The target is a DUF5615 family PIN-like protein from Spirosomataceae, possibly a single domain of it. The site spans helices, strands and loops, with a largely hydrophobic surface bordered by polar side chains. The binder is a 117-residue nanobody, numbered sequentially rather than by an antibody scheme.

Target sequence: MCQFADEQNLIVITKDEDFRNSFLLSRTPRKLVKIVLGNISNQILIELIEKNLPLISKLNNENGFYLELSEYPSVYTF

Starting nanobody: QVQLVESGGGLVQPGGSLRLSCAASRSDFKILYMGWYRQAPGKERESVASHFDGALRLYADSVKGRFTISRDNAKNTVYLQMNSLKPEDTAVYYCTTYGEDQVEKSWGQGTQVTVSS

Predicted structure:
Amino acid sequence: MCQFADEQNLIVITKDEDFRNSFLLSRTPRKLVKIVLGNISNQILIELIEKNLPLISKLNNENGFYLELSEYPSVYTF
Amino acid sequence: QVQLVESGGGLVQPGGSLRLSCAASRSDFKILYMGWYRQAPGKERESVASHFDGALRLYADSVKGRFTISRDNAKNTVYLQMNSLKPEDTAVYYCTTYGEDQVEKSWGQGTQVTVSS
């Protein structure tokens, strides 16, 4: 997933902690959005991601980024 | 703004299948999200399936396991394969994405799906 996403310049959006660990250790996937909210409905998750699409689109102009989505987004770019 | 053209709706018996298509106009910005919503008479428009950049696909609980969203990025086209259709799936189905600012949704004109014996 990480290699394919980086080759295709894709944004990985996931709840999976393995992707956060991979980013911290190896800077891959290069563009990562981590959902840190607990067990929420798909409807709430869809709304959360949609609400943050302006931020995600802006970050997509960077070489890479890590965004945590919760009630208050936290961002790291490089 | 993005123009959306839906097709594939129709009348089908319970248990049947339909495949919806939605082509988005070419844009100079990356389309990060394409989705399907539906609105039954007297009800609010509700999310059915969402396709986000990369591999993330999300479904309403009521359609999970029966509906599959997919996207052809080269054509900016999203598809909704609807299997095992039920009368409660009867609605106008709308394709949607966000415009350049990622704030306001663009909507198609809708395609009617009717599931009736």
């Amino acid at each position: 997933m990480c290699q394919f996403a980086d080759e295709q310049n894709l944004i990985v959006i996931t709840k999976d902690e393995d992707f956060r660990n991979s980013f911290l250790l190896s800077r891959t996937p290069r563009k990562l959005v981590k959902i840190v909210l607990g067990n929420i409905s798909n409807q709430i998750l869809i709304e959360l991601i949609e609400k943050n699409l302006p931020l995600i689109s802006k970050l997509n102009n960077e070489n890479g980024f890590y965004l945590e989505l919760s009630e208050y987004p936290s961002v790291y770019t490089f | 703004q993005v123009q959306l053209v839906e097709s594939g709706g129709g009348l089908v018996q319970p248990g049947g299948s339909l495949r919806l298509s939605c082509a988005a106009s070419r844009s100079d910005f990356k389309i990060l999200y394409m989705g399907w919503y539906r609105q039954a008479p007297g009800k609010e428009r509700e999310s059915v399936a969402s396709h986000f950049d990369g591999a993330l696909r999300l479904y309403a609980d009521s359609v999970k396991g029966r509906f599959t969203i997919s996207r052809d990025n080269a054509k900016n086209t999203v598809y909704l394969q609807m299997n095992s259709l039920k009368p409660e799936d009867t609605a106008v189905y709308y394709c949607t994405t966000y415009g350049e600012d990622q704030v306001e949704k663009s909507w198609g004109q809708g395609t009617q799906v009717t599931v009736s014996s």

All structures and effects on binding here are computed, not measured. Each mutation is in the binder, and each mutant is compared with its parent, the best design so far.

## Position 101

What does D101N do? It is predicted to be neutral. This CDR3 residue only grazes target P54, with or without its charge. The parent stays.

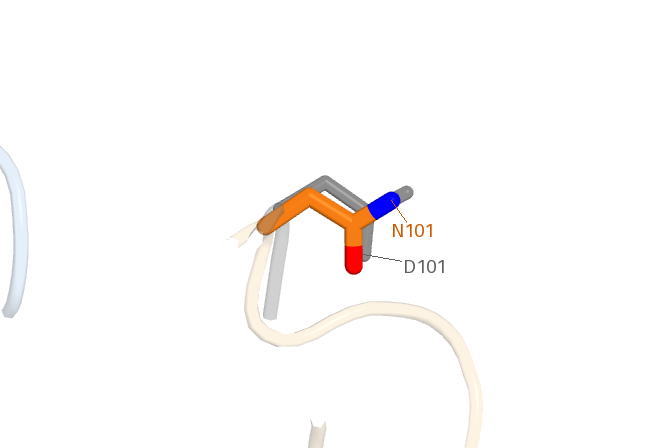
D101N has no target residue close enough to draw; close-ups show old side chains in gray, new ones in orange and target residues in blue. Here and below, any dashes link polar atoms that lie close in one sampled model; the text goes by what most predictions agree on, which may be fewer bonds.

## Positions 53 and 100

How does D53G/E100A fare? Predicted affinity falls, and the pair is dropped. In CDR2, D53 packed against target L10 and hydrogen-bonded to the backbone of target I11; glycine does neither. A100 gains a backbone hydrogen bond to target S57, but binder Y98 loses hold of target E50.

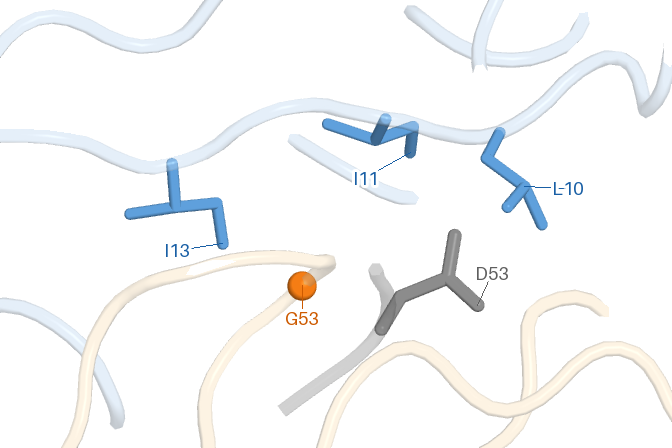
D53G with target L10, I11 and I13.

## Positions 53, 54 and 59

What about D53W/G54Y/Y59K? It scores below the parent and is discarded. No reliable pose emerges, so contacts cannot explain the result. Two large rings may crowd the CDR2 turn beside target L10 and I11.

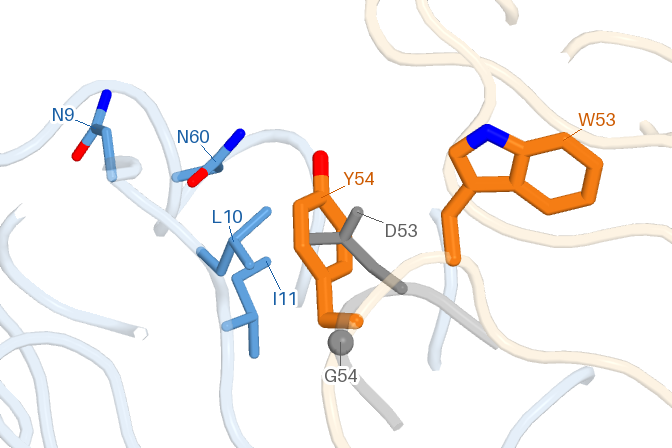
G54Y and D53W with target N9, L10, I11 and N60.

## Positions 52 and 58

What follows from F52M/L58N? Predicted affinity falls sharply, the pose becomes uncertain, and the parent stays. F52 covered target I13, I46, I49 and E50, while L58 lay against target L45 and I46. A flexible methionine and a polar asparagine probably cover this greasy patch poorly.

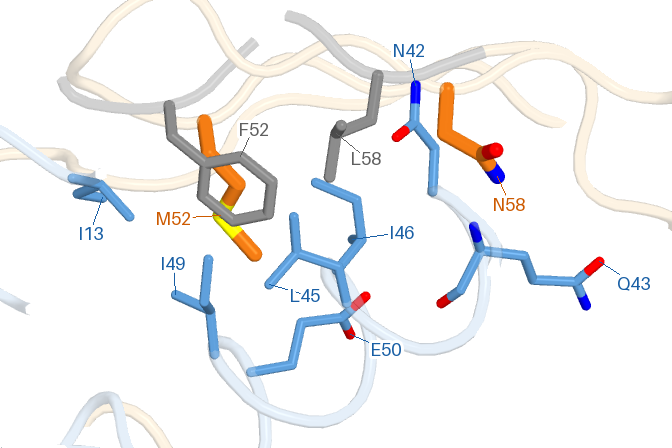
F52M and L58N with target I13, L45, I46, I49 and E50.

## Positions 29 and 100

Does F29I/E100A change anything? It scores level with the parent and is not kept. Position 29 in CDR1 has no lasting contact either way, and A100 merely brushes target S57 and N60. Binder Y33 gains a hydrogen bond to target E50 while F52 loses some packing, perhaps an even trade.

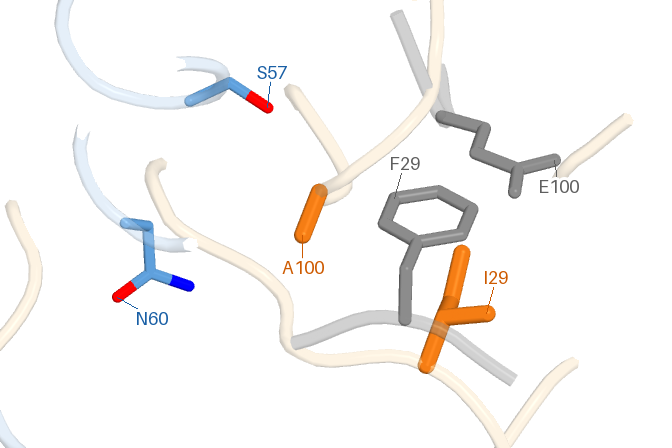
E100A and F29I with target S57 and N60, the old binder laid onto the new pose.

## Position 98

What happens with Y98R? It is predicted to be strongly deleterious and is rejected, with no dependable pose. The CDR3 tyrosine hydrogen-bonded to target E50 and packed against target E50 and L53. Arginine could in principle pair with the glutamate, but apparently cannot replace the ring.

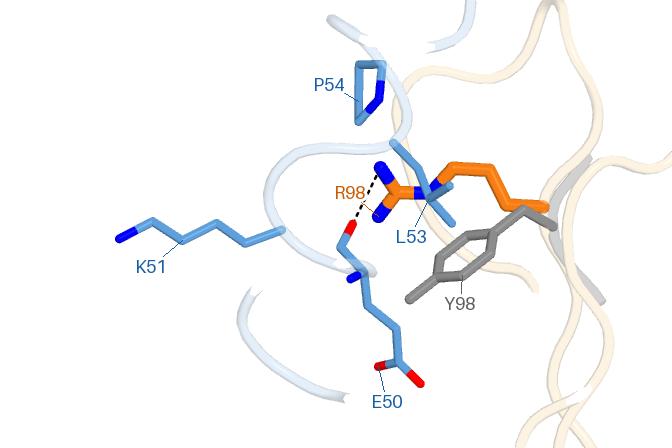
Y98R with target E50, K51, L53 and P54.

## Positions 53, 56 and 59

Where does D53Q/L56F/Y59D land? About even with the parent by the score, so it is not adopted. Q53 reproduces the aspartate's contacts. D59 still bonds to target N42 through its backbone, which needs no particular side chain. F56 reaches target I49 as well as I13, but binder F52 loses packing.

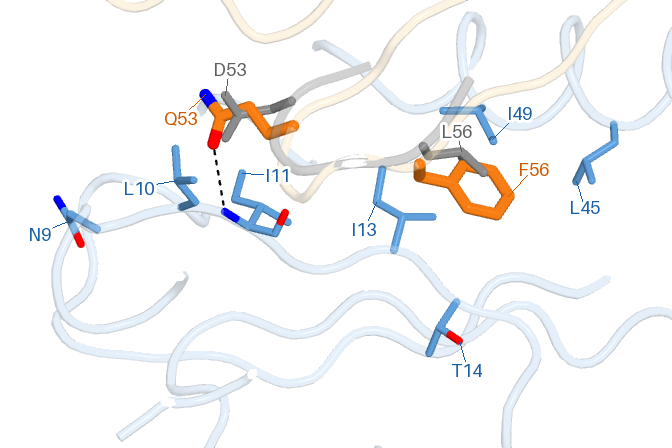
D53Q and L56F with target L10, I11, I13 and I49.

## Positions 53, 54 and 105

What does D53G/G54V/K105R bring? Predicted affinity rises, and this mutant becomes the parent. G54 hardly met the target, whereas V54 packs against target M1, L10 and V12 and forms a backbone-to-backbone hydrogen bond with target I11. That plausibly outweighs the contacts given up by D53, though no mutation is tested alone. R105 keeps the lysine's salt bridge to target E50.

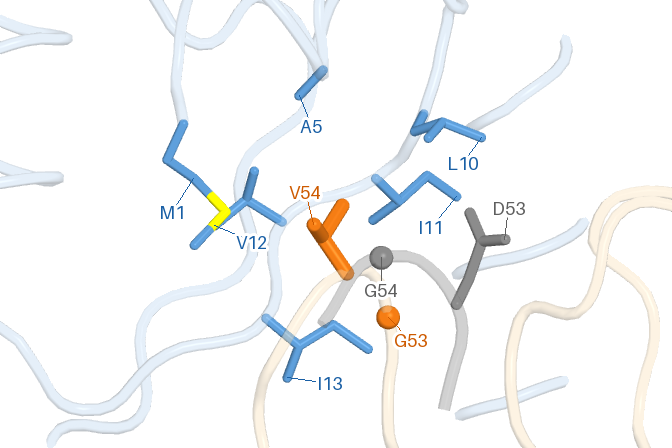
G54V and D53G with target M1, L10, I11 and V12.

## Positions 32, 58 and 59

How does L32V/L58F/Y59F compare? It is inferior by the score and is set aside. L32 packed against target L53 and I56; the shorter valine meets target I11 instead. F58 retains the leucine's contacts and adds target N42, but F59 loses the backbone bond to that residue. Either loss could matter.

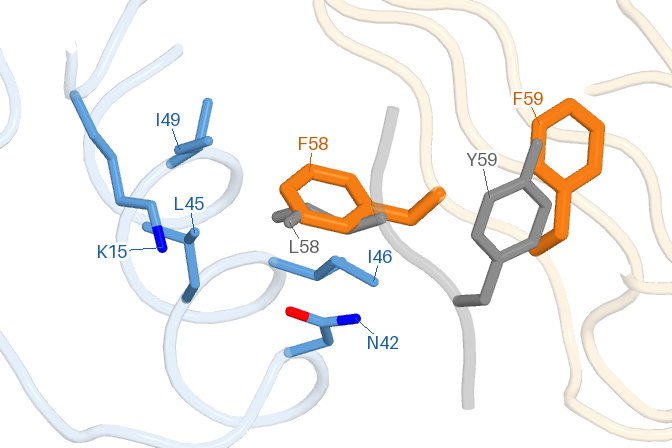
L58F and Y59F with target N42, L45 and I46.

## Position 100

What does E100A do by itself? It is predicted to stabilize the complex and is carried forward. The backbone here already bonded to target S57 and now reaches target N60 too. Binder D101 also gains a hydrogen bond to target N60, and framework Y37 packs against target E50. Trimming the glutamate may let CDR3 settle closer in this parent.

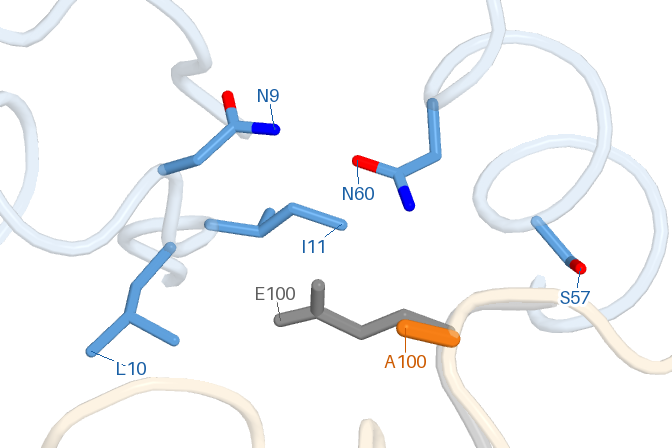
E100A with target S57 and N60.

## Positions 50, 56 and 98

What is the effect of S50T/L56I/Y98F? It scores far below the parent, which stays, and no trustworthy pose is found. S50 skimmed target I46 and E50, L56 packed against target I13, and Y98 against target L53 and P54. New branching or the missing hydroxyl might disturb the fit, but the cause is unresolved.

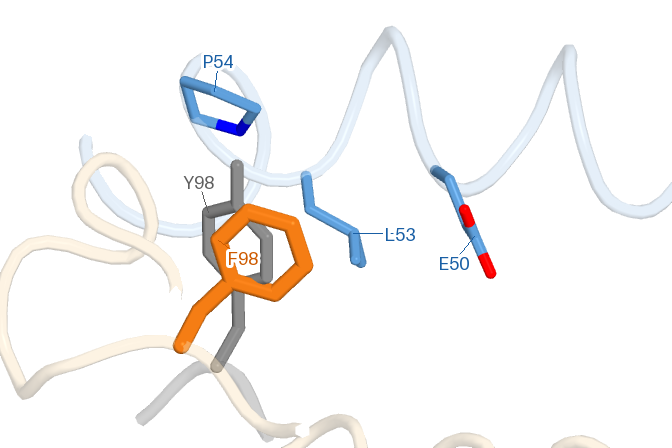
Y98F with target E50, L53 and P54, the mutant laid onto the parent's pose.

## Positions 53 and 54

How does G53D/V54T turn out? It is predicted to destabilize the complex greatly and is rejected. T54 loses the valine's packing against target M1, F4, L10 and V12, along with the backbone bond to target I11. D53 does not recover its original hydrogen bond. Threonine resembles valine in shape, so its polarity is a likely liability in this hydrophobic spot.

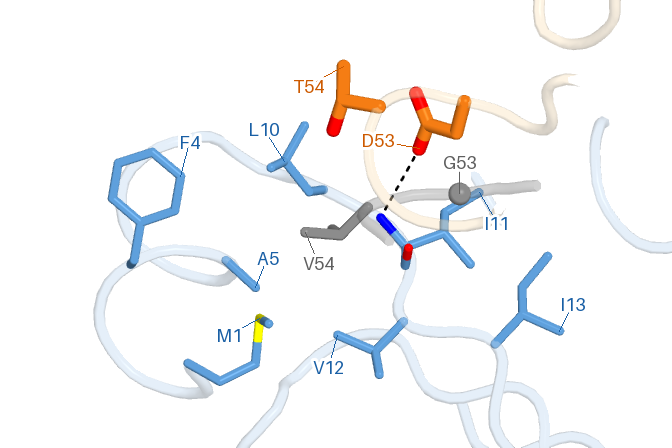
V54T and G53D with target M1, F4, L10, I11 and V12.

## Position 101 again

Does D101N matter in the current parent? Predicted affinity is essentially unchanged, so D101 remains. Both side chains hydrogen-bond to target N60, suggesting that this contact needs no charge.

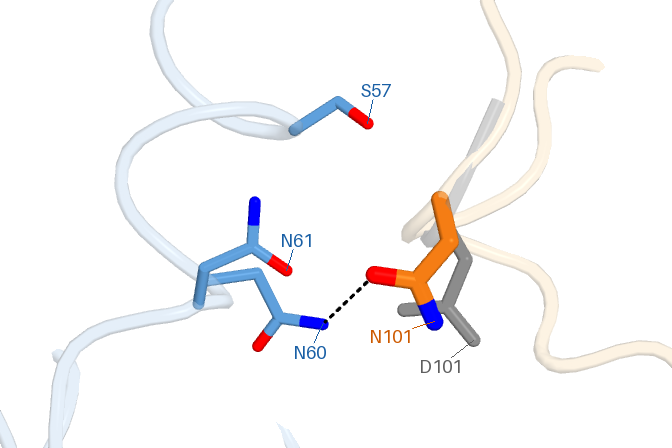
D101N with target S57, N60 and N61.

## Positions 28 and 103

What comes of D28I/V103G? It is superior by the score and becomes the parent. V103 barely reached target S57, whereas G103 bonds to it through the backbone, as binder Q102 ceases to. Position 28 makes no lasting contact before or after, yet its neighbor F29 now packs against target F4, Q8 and L10. CDR1 may have shifted, but neither mutation can be credited alone.

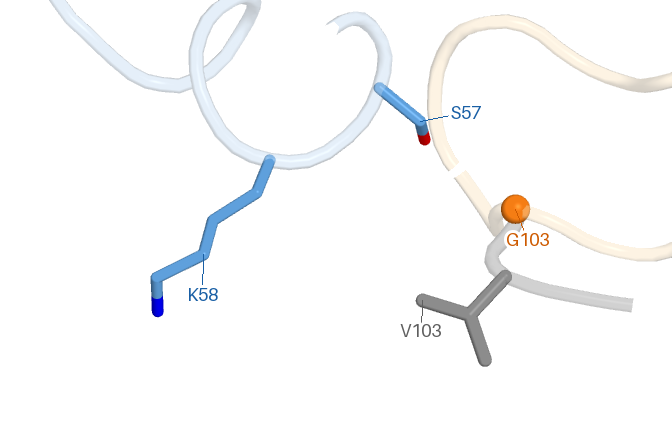
V103G with target S57 and K58.

## Position 55

And A55D? It is predicted to be neutral and is not retained. The alanine's packing against target M1 disappears, so that contact probably contributes little.

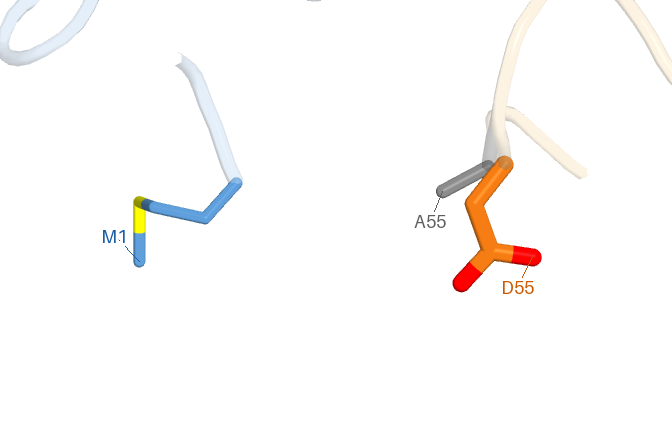
A55D with target M1.

## Positions 29, 53 and 105

What does F29Q/G53I/R105Y do? It is predicted to be deleterious, and the parent stands. Q29 trades the ring's packing for a hydrogen bond to target Q8, and Y105 turns the salt bridge with target E50 into a hydrogen bond. I53 packs against target I11 and I13 and bonds to the latter's backbone, but binder V54 loses its bond to target I11. The losses seem to outweigh the gains.

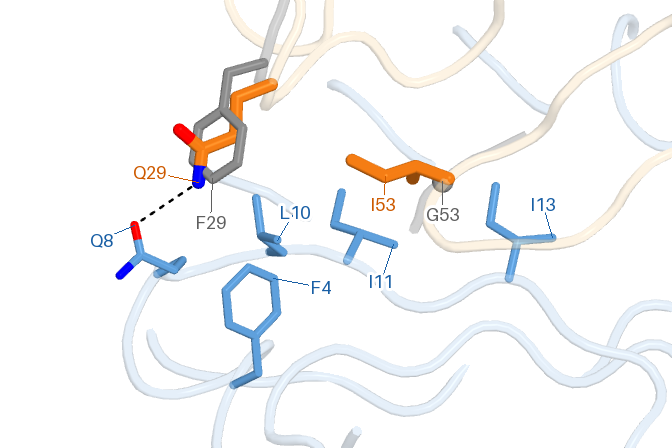
F29Q and G53I with target F4, Q8, L10, I11 and I13.

## What the target wants

The best design is D28I/D53G/G54V/E100A/V103G/K105R. It scores far above the start, with a moderately confident predicted interface.

Final sequence: QVQLVESGGGLVQPGGSLRLSCAASRSIFKILYMGWYRQAPGKERESVASHFGVALRLYADSVKGRFTISRDNAKNTVYLQMNSLKPEDTAVYYCTTYGADQGERSWGQGTQVTVSS

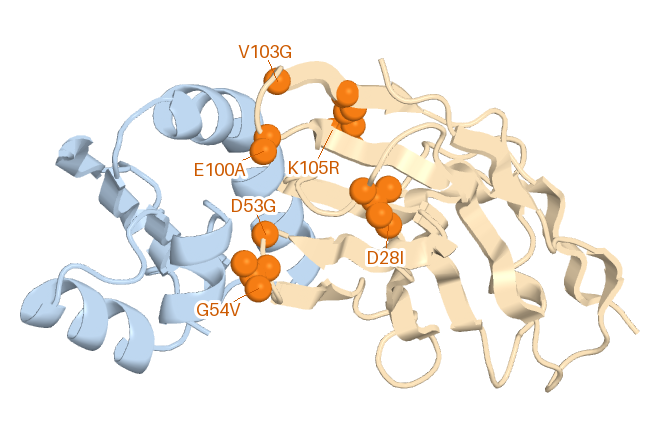
The final complex, target pale blue and binder pale orange, with side chains that differ from the start as orange spheres.

The predictions favor hydrophobic cover across the site. Binder F52, L56 and L58 meet the patch around target I13, L45, I46 and I49, while binder L32 and Y98 rest against target L53. Binder V54, beside G53, packs near target L10 and V12 and pairs backbones with target I11. The ring of binder F29 covers target F4 and L10.

Target E50 takes polar partners: binder Y33, Y37 and a positive side chain at 105. Near target S57 and N60, the predictions favor small residues at binder positions 100 and 103, whose backbones make the hydrogen bonds. Binder position 101 accepts aspartate or asparagine, and 55 alanine or aspartate.

Arginine at binder position 98 is the clearest thing to avoid. From combined mutations, and so less certainly, the predictions also disfavor threonine at 54, large rings at both 53 and 54, shortening L32, and replacing F52 and L58 with flexible or polar residues.